# A helical minibinder against cytochrome c

An arginine next to the first methionine marked one end of this site on cytochrome c from Rhodobacterales. The rest of the site mixed hydrophobic side chains with a pair of aspartates, and the starting design was a 76-residue minibinder with three helices.

Target sequence: MRELLRKEMLSIEQASKDIISALIAGDDARVASLAQQIHDSFILQQSMTPQDKQDLKAAVPKEFVTRDQAFHQLSTDLAQVGRDGDREAQNATFSQMIGACTACHTRYATDRFPMLAK

Starting binder sequence: SISPEEALKRLLYRMVMRAKSAEEAKAAILELYMIIEMYYGDAEEFEKLREAMEELMKMGELEEIQKAVRKYLAEN

Folding the sequences together gives this model.
């Protein structure tokens, strides 16, 4: 299980590095595809009913739910602005995704996944 | 108000039972396992749930995973 979590985090990191390359190349379709890949890697927000959301609030701090919702929305937005060909919006949205990912990773993952801190 | 462990068991059941593939079920299991690791670590009240999730991840077929989840909730 922990090795699978590590592999998933590395896969998301690689997709994020590939987005940087796509942004530099002006490859809008690749930005959209990579953003969609990241979005599809996180299923909690995609399929949650009102009852599921209530139970998640019982299991985690409220800040987790807020940040997870923001990250999910940002990955959706990046995929869309990539499809739209809006380069300026792609840069702005990706910058916000990095900020959300870093804050979540620093606060919640590094204490339990020391390999990710390296 | 239910305990965090009971909340995660309910989420595990509902998300696995509505999954359309073994891959979708396993993605849900992995995300719930991450929550346990992040907030609860090796806490004893989650030990059986962690072990059940680890066993579910070894299974290949959606029906097998769903049967195992039903059995786990009936026993725990």
């Amino acid at each position: 299980m922990r090795e699978l979590l590590r592999k998933e985090m590395l896969s998301i990191e690689q997709a994020s590095k590939d987005i940087i390359s796509a942004l530099i190349a002006g490859d809008d379709a690749r930005v959209a595809s990579l953003a969609q890949q990241i979005h599809d890697s996180f299923i909690l927000q995609q399929s949650m009913t009102p009852q599921d959301k209530q139970d998640l609030k019982a299991a985690v701090p409220k800040e987790f739910v807020t940040r997870d919702q923001a990250f999910h929305q940002l990955s959706t937005d990046l995929a869309q602005v990539g499809r739209d060909g809006d380069r300026e919006a792609q840069n702005a949205t990706f910058s916000q995704m990095i900020g959300a990912c870093t804050a979540c990773h620093t606060r919640y993952a590094t204490d339990r996944f020391p390999m990710l801190a390296k | 108000s239910i305990s965090p462990e009971e909340a995660l068991k309910r989420l595990l059941y509902r998300m696995v039972m509505r999954a359309k593939s073994a891959e979708e079920a396993k993605a849900a299991i992995l995300e719930l396992y991450m929550i346990i690791e992040m907030y609860y670590g090796d806490a004893e009240e989650f030990e059986k749930l962690r072990e059940a999730m680890e066993e579910l991840m070894k299974m290949g077929e959606l029906e097998e995973i769903q049967k195992a989840v039903r059995k786990y909730l009936a026993e725990n």

Nothing was measured at the bench; all structures and effects on binding were predicted by a model.

Binder helix 1 lay along target D52, D55 and A59. Helix 2 ran from target I43 and L44 toward R2, F64 and Y108, while helix 3 touched target M1. Each variant was made from the best design so far, which I call the template.

## The charged edges

Of the two, the template and the R14F/E37K/G41T variant, the template was by far the better predicted binder. Binder R14 had formed salt bridges with target D52 and D55, and binder E37 with target R2. Removing one charge and reversing another probably hurt, but the variant could not be placed reliably, so its new contacts were unknown.

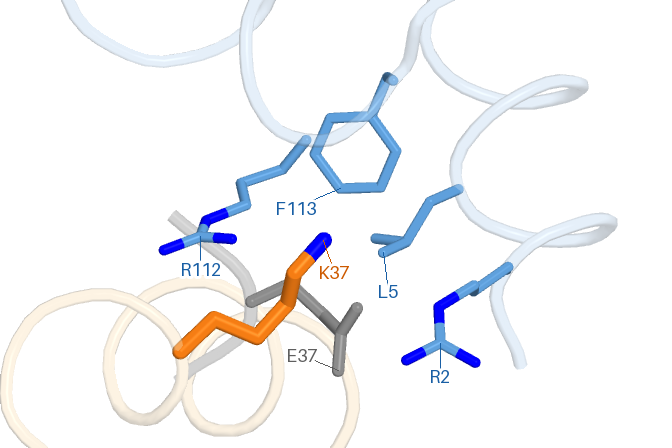
E37K laid onto the starting pose near target R2, L5 and R112, with the old side chain gray, the new one orange and target residues blue. Each close-up shows one of several predicted models, with close polar atoms joined by dashes; the discussion ignores those that don't recur across predictions.

With R14K/R18N/A27W, the binder was predicted to hold far more loosely. Binder R18 had paired with target D52 and hydrogen-bonded to the target S47 backbone, while binder A27 rested on target I43. No trustworthy pose emerged. Asparagine lacks arginine's reach and charge, and tryptophan may have been too bulky.

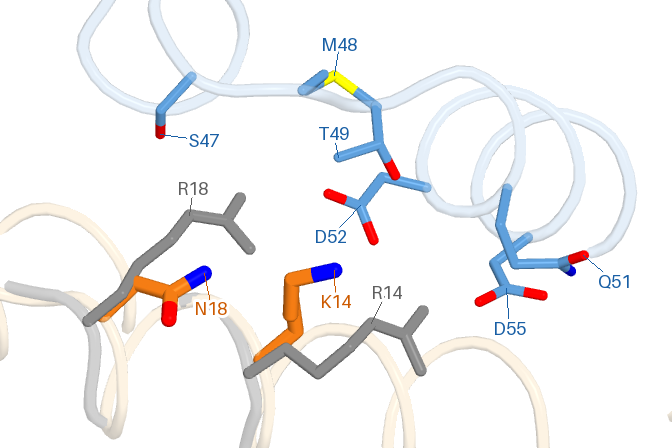
R14K and R18N near target S47, D52 and D55.

## The hydrophobic surfaces and their rims

Y39F stabilized the modelled complex and was carried forward. The phenylalanine kept the tyrosine's contacts with target V60, P61, F64 and Y108, and binder M38 gained a contact with target F64. This largely nonpolar patch presumably preferred a ring with no hydroxyl to pull out of water.

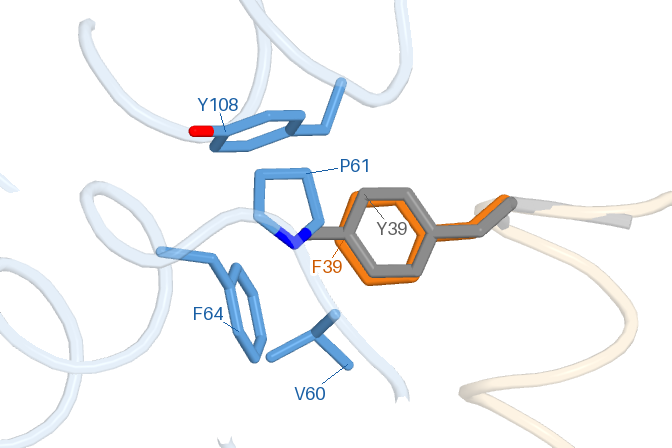
Y39F among target V60, P61, F64 and Y108.

Between the template and P4A/L30E, the prediction favored the template. Binder L30 had lain against target M1, L4 and L5; glutamate gave up that packing and put a negative charge near target E8. That seemed a likelier cause than the new alanine, which settled against target A59.

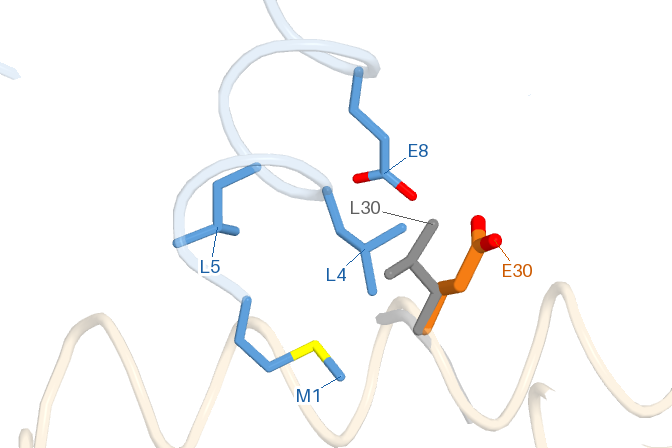
L30E beside target M1, L4, L5 and E8.

With L8F/R18I in place, the binder was expected to bind about as before, so the template stayed. Binder F8 met target A59 as leucine had, but isoleucine lost the arginine's bonds to target S47 and D52. Target D55 also swapped its salt bridge from binder R14 to R10. The contacts did not fully explain why so little changed overall.

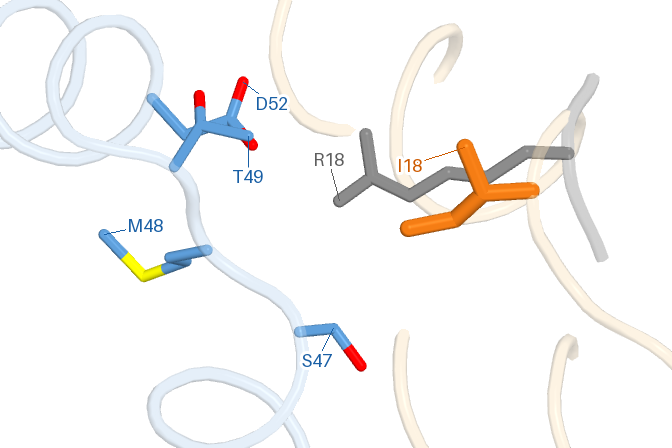
R18I near target S47, T49 and D52.

I35F left the complex's computed stability essentially unchanged and was not kept. Isoleucine had touched target V60, whereas the ring also reached target L44, L56 and F64. There was apparently room for it, but the wider contact brought no clear benefit.

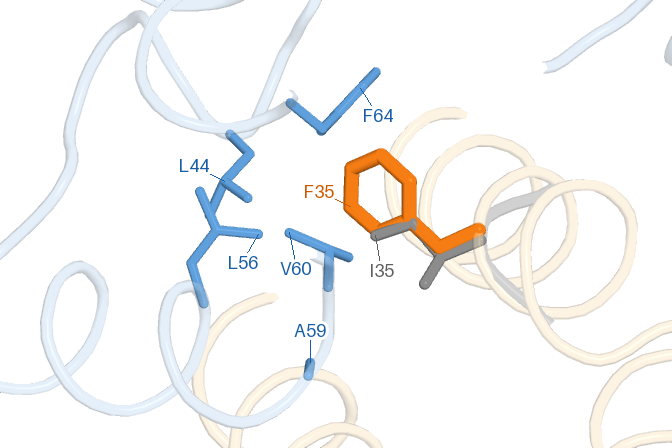
I35F among target L44, L56, V60 and F64.

Neither the template nor L11M was clearly the better predicted binder, and leucine stayed. Both side chains lay across target D52, D55 and L56, suggesting that either medium-sized hydrophobic residue could cover this surface.

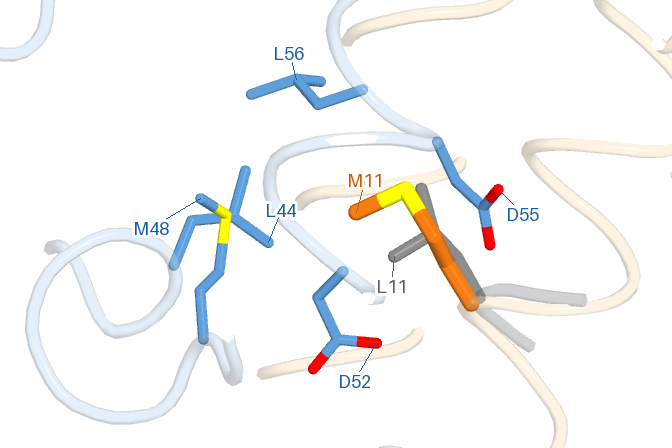
L11M beside target D52, D55 and L56.

## Around target L44 and out to the flanks

Once M15Y/E54N was introduced, the modelled binder held more tightly, and this became the template. Binder M15 had simply touched target L44; tyrosine kept that contact, hydrogen-bonded to the same residue's backbone and leaned on target D52. Binder N54 added a hydrogen bond to the backbone of target M1. Either bond could have helped, and this variant alone could not separate them.

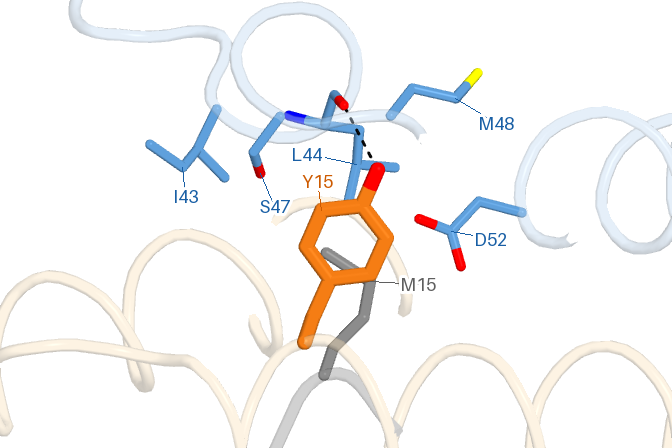
M15Y near target L44, S47 and D52.

Y15I/L30I/D42Y greatly destabilized the predicted complex. Binder I15 still touched target L44, but its side chain could not hydrogen-bond. Binder I30 kept target L4 and L5, while binder Y42 replaced a salt bridge to target R2 with a hydrogen bond and packing. Polar anchoring was plausibly weakened in two places at once.

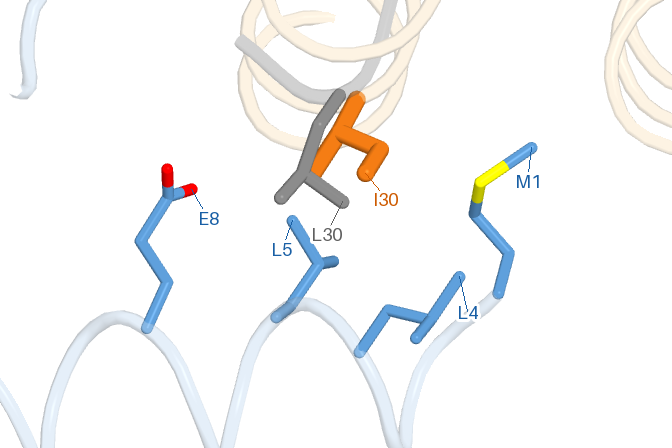
L30I beside target L4, L5 and E8.

Set against Y15Q/L32I, the template was the better computed binder. Glutamine hydrogen-bonded to target S47 and D52 instead of the L44 backbone, and binder I32 lost the leucine's contact with target L44. The new bonds apparently did not make up for a poorer hold on that residue.

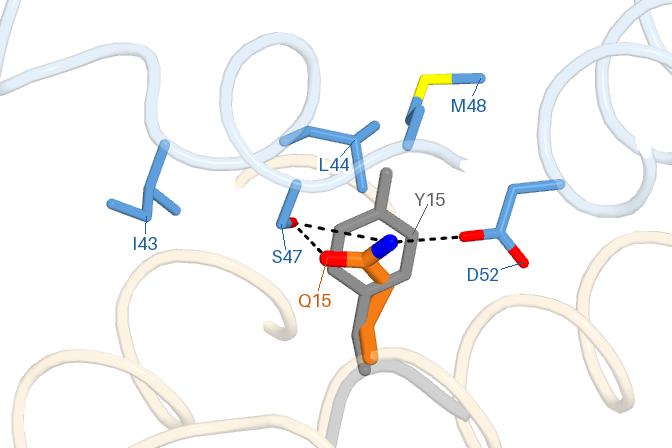
Y15Q near target L44, S47 and D52.

With R14K/A28L/E37I, predicted binding became far looser. Lysine paired only with target D52, where arginine had also reached D55, and binder I37 touched target R2 without the former salt bridge. Binder L28 gained a contact with target L44. The lost charge pairs were natural suspects, though the extra bulk could also have contributed.

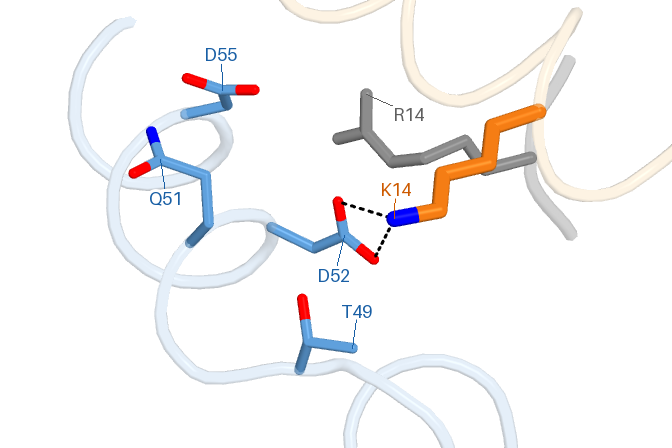
R14K near target Q51, D52 and D55.

A7H/A28W/L30F strongly destabilized the modelled complex. Locally it looked reasonable: histidine hydrogen-bonded to target D55, tryptophan covered target I43 and L44, and phenylalanine kept the leucine's partners. However, binder Y15 lost its packing against target L44, and binder R18 its bond to the target S47 backbone. I suspect the larger side chains pushed existing contacts apart.

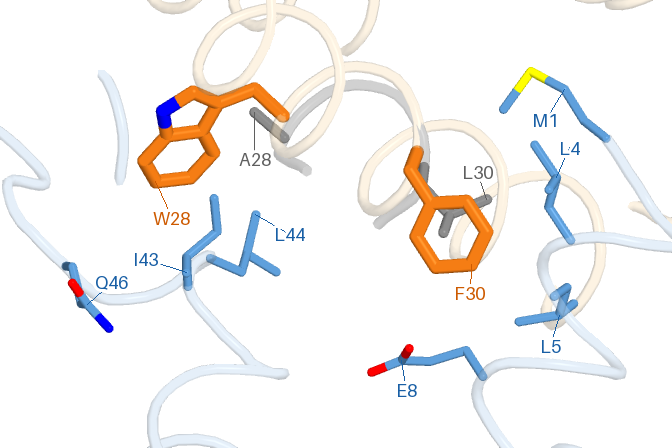
L30F and A28W with target L4, L5, E8, I43 and L44.

Of the template and E31K/D42Q/M57I, the template was predicted to bind better. Lysine turned a repulsion from target D68 into a salt bridge, but lost the glutamate's hydrogen bonds to the backbone of target I43 and L44. Binder Q42 gave up the salt bridge to target R2, while binder I57 added target L4. A carboxylate can accept bonds from backbone amides and lysine cannot, which may have mattered more than matching the nearby charge.

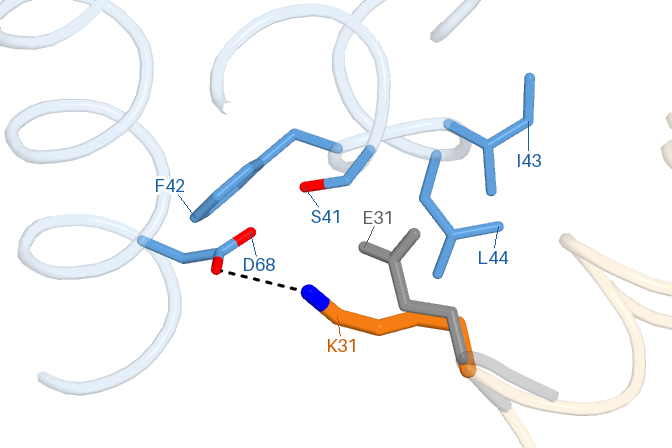
E31K near target F42, I43, L44 and D68.

Once L8A/Y15M was made, the binder was expected to hold far more loosely. Alanine scarcely reached target A59, which leucine had covered. Methionine kept its packing against target L44 but lost the backbone bond and the contact with target D52. This fitted a role for the tyrosine without isolating it.

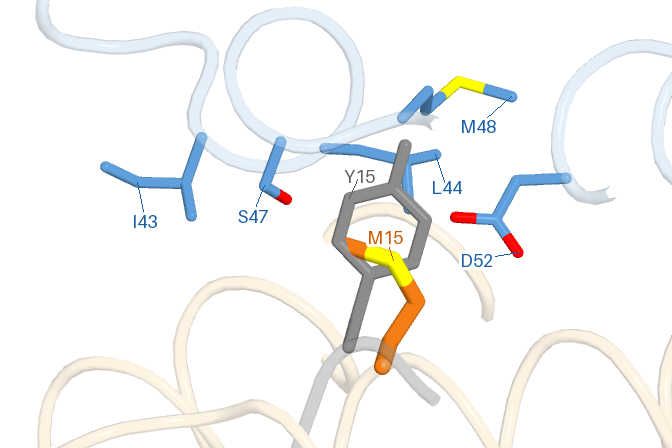
Y15M near target L44, S47 and D52.

## Binder helix 2 and the target's N-terminus

M34G/E37D/F46M stabilized the predicted complex, and all three edits entered the template. Binder E37 had paired with target R2 alone; the shorter aspartate paired with both R2 and R112 and touched target L5. Glycine gave up most of the methionine's contact with target L5, and binder position 46 had no steady target contact before or after. The added salt bridge was an attractive explanation, perhaps helped by the space glycine left, but the edits were not tried separately.

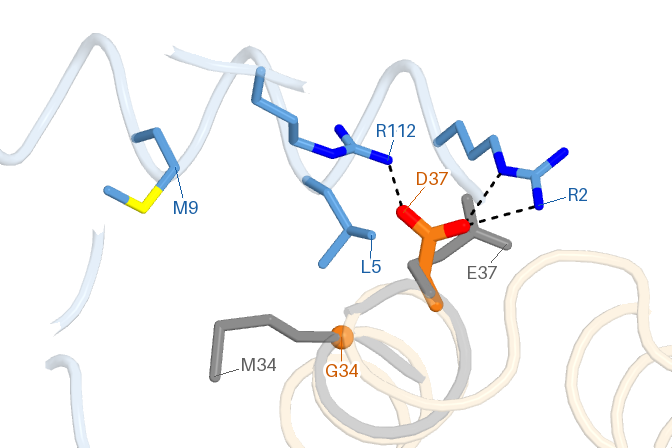
E37D and M34G near target R2, L5 and R112.

Between the template and A28L, the better modelled binder was the template. Leucine pressed on target I43 and L44, which alanine had only grazed, but binder Y15 lost contact with target D52, and binder A27 with target I43. Bulk here seemed to act as a wedge, consistent with the earlier variants carrying leucine or tryptophan at this position.

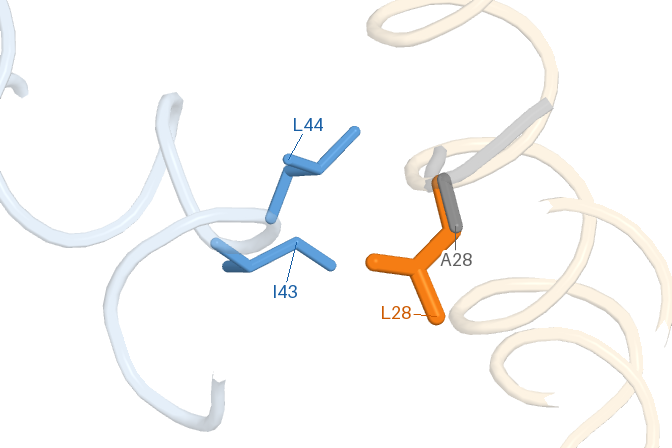
A28L beside target I43 and L44.

With A27G/N54E, computed binding was about as before, and the template stayed. Glycine largely withdrew from target I43, but binder E31 picked up contact there, perhaps compensating. Binder E54 lay against target M1 as asparagine had.

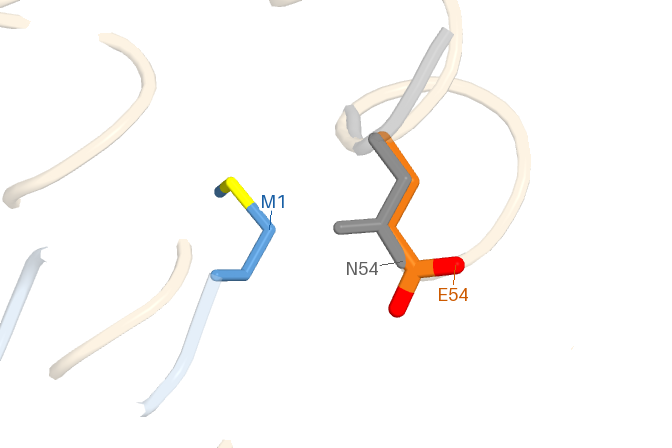
N54E, from the A27G/N54E variant, beside target M1.

I29L/L32P severely destabilized the predicted complex. Binder I29 had only brushed target M1, while binder L32 had rested on target L44. The variant had no dependable pose to inspect. Proline lacks a backbone amide hydrogen and probably disrupted helix 2, which carried much of the interface.

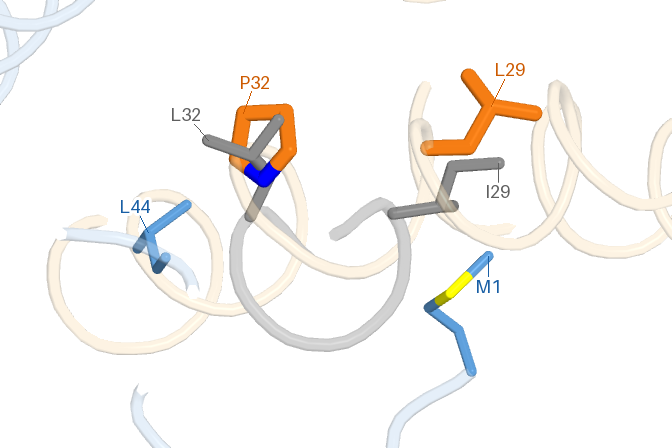
L32P and I29L with target M1 and L44.

Of the template and N54E alone, neither was clearly the better predicted binder, so asparagine stayed. Both residues touched target M1. This indifference suggested that tyrosine had supplied the earlier gain from M15Y/E54N, although the template had changed since then and binder N54 no longer made its backbone bond.

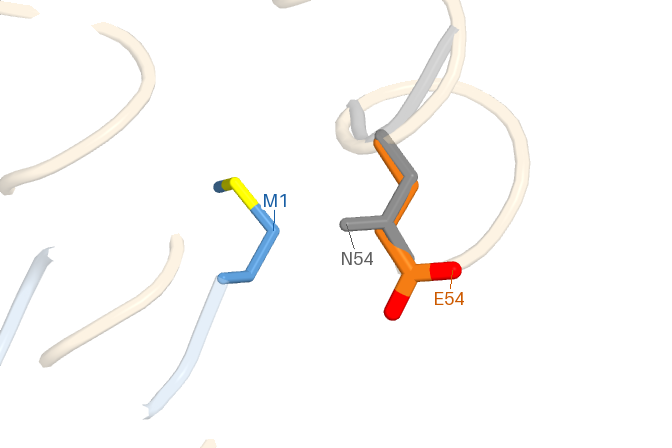
N54E beside target M1.

## The whole interface

The best design carried M15Y/M34G/E37D/Y39F/F46M/E54N. It was predicted to bind far better than the start, with a confidently modelled interface.

Final binder sequence: SISPEEALKRLLYRYVMRAKSAEEAKAAILELYGIIDMFYGDAEEMEKLREAMNELMKMGELEEIQKAVRKYLAEN

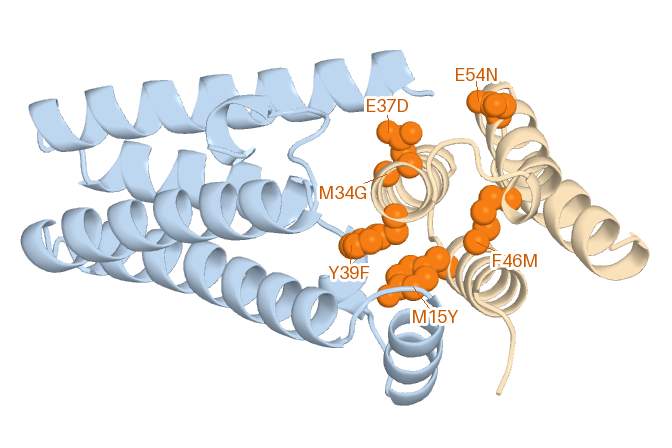
The final complex, with the target pale blue, the binder pale orange and side chains that differ from the start as orange spheres.

The predictions favored complementary charges at both edges: binder R14 against target D52 and D55, binder D37 against target R2 and R112, and binder D42 against target R2. In the middle, they favored side chains that bonded to the target backbone around I43 and L44, namely binder Y15 and E31. Most of this evidence came from combined edits. The cleanest gain was phenylalanine over tyrosine at binder position 39, facing target V60, P61, F64 and Y108. Leucines at binder positions 30 and 32 appeared to suit the target's N-terminal patch and L44, respectively.

Binder positions 11, 35 and 54 tolerated the alternatives tried. The predictions argued against bulk at binder position 28 and, less directly, against an acid at 30, proline within helix 2, and extra packing bought at the cost of established salt bridges or backbone hydrogen bonds.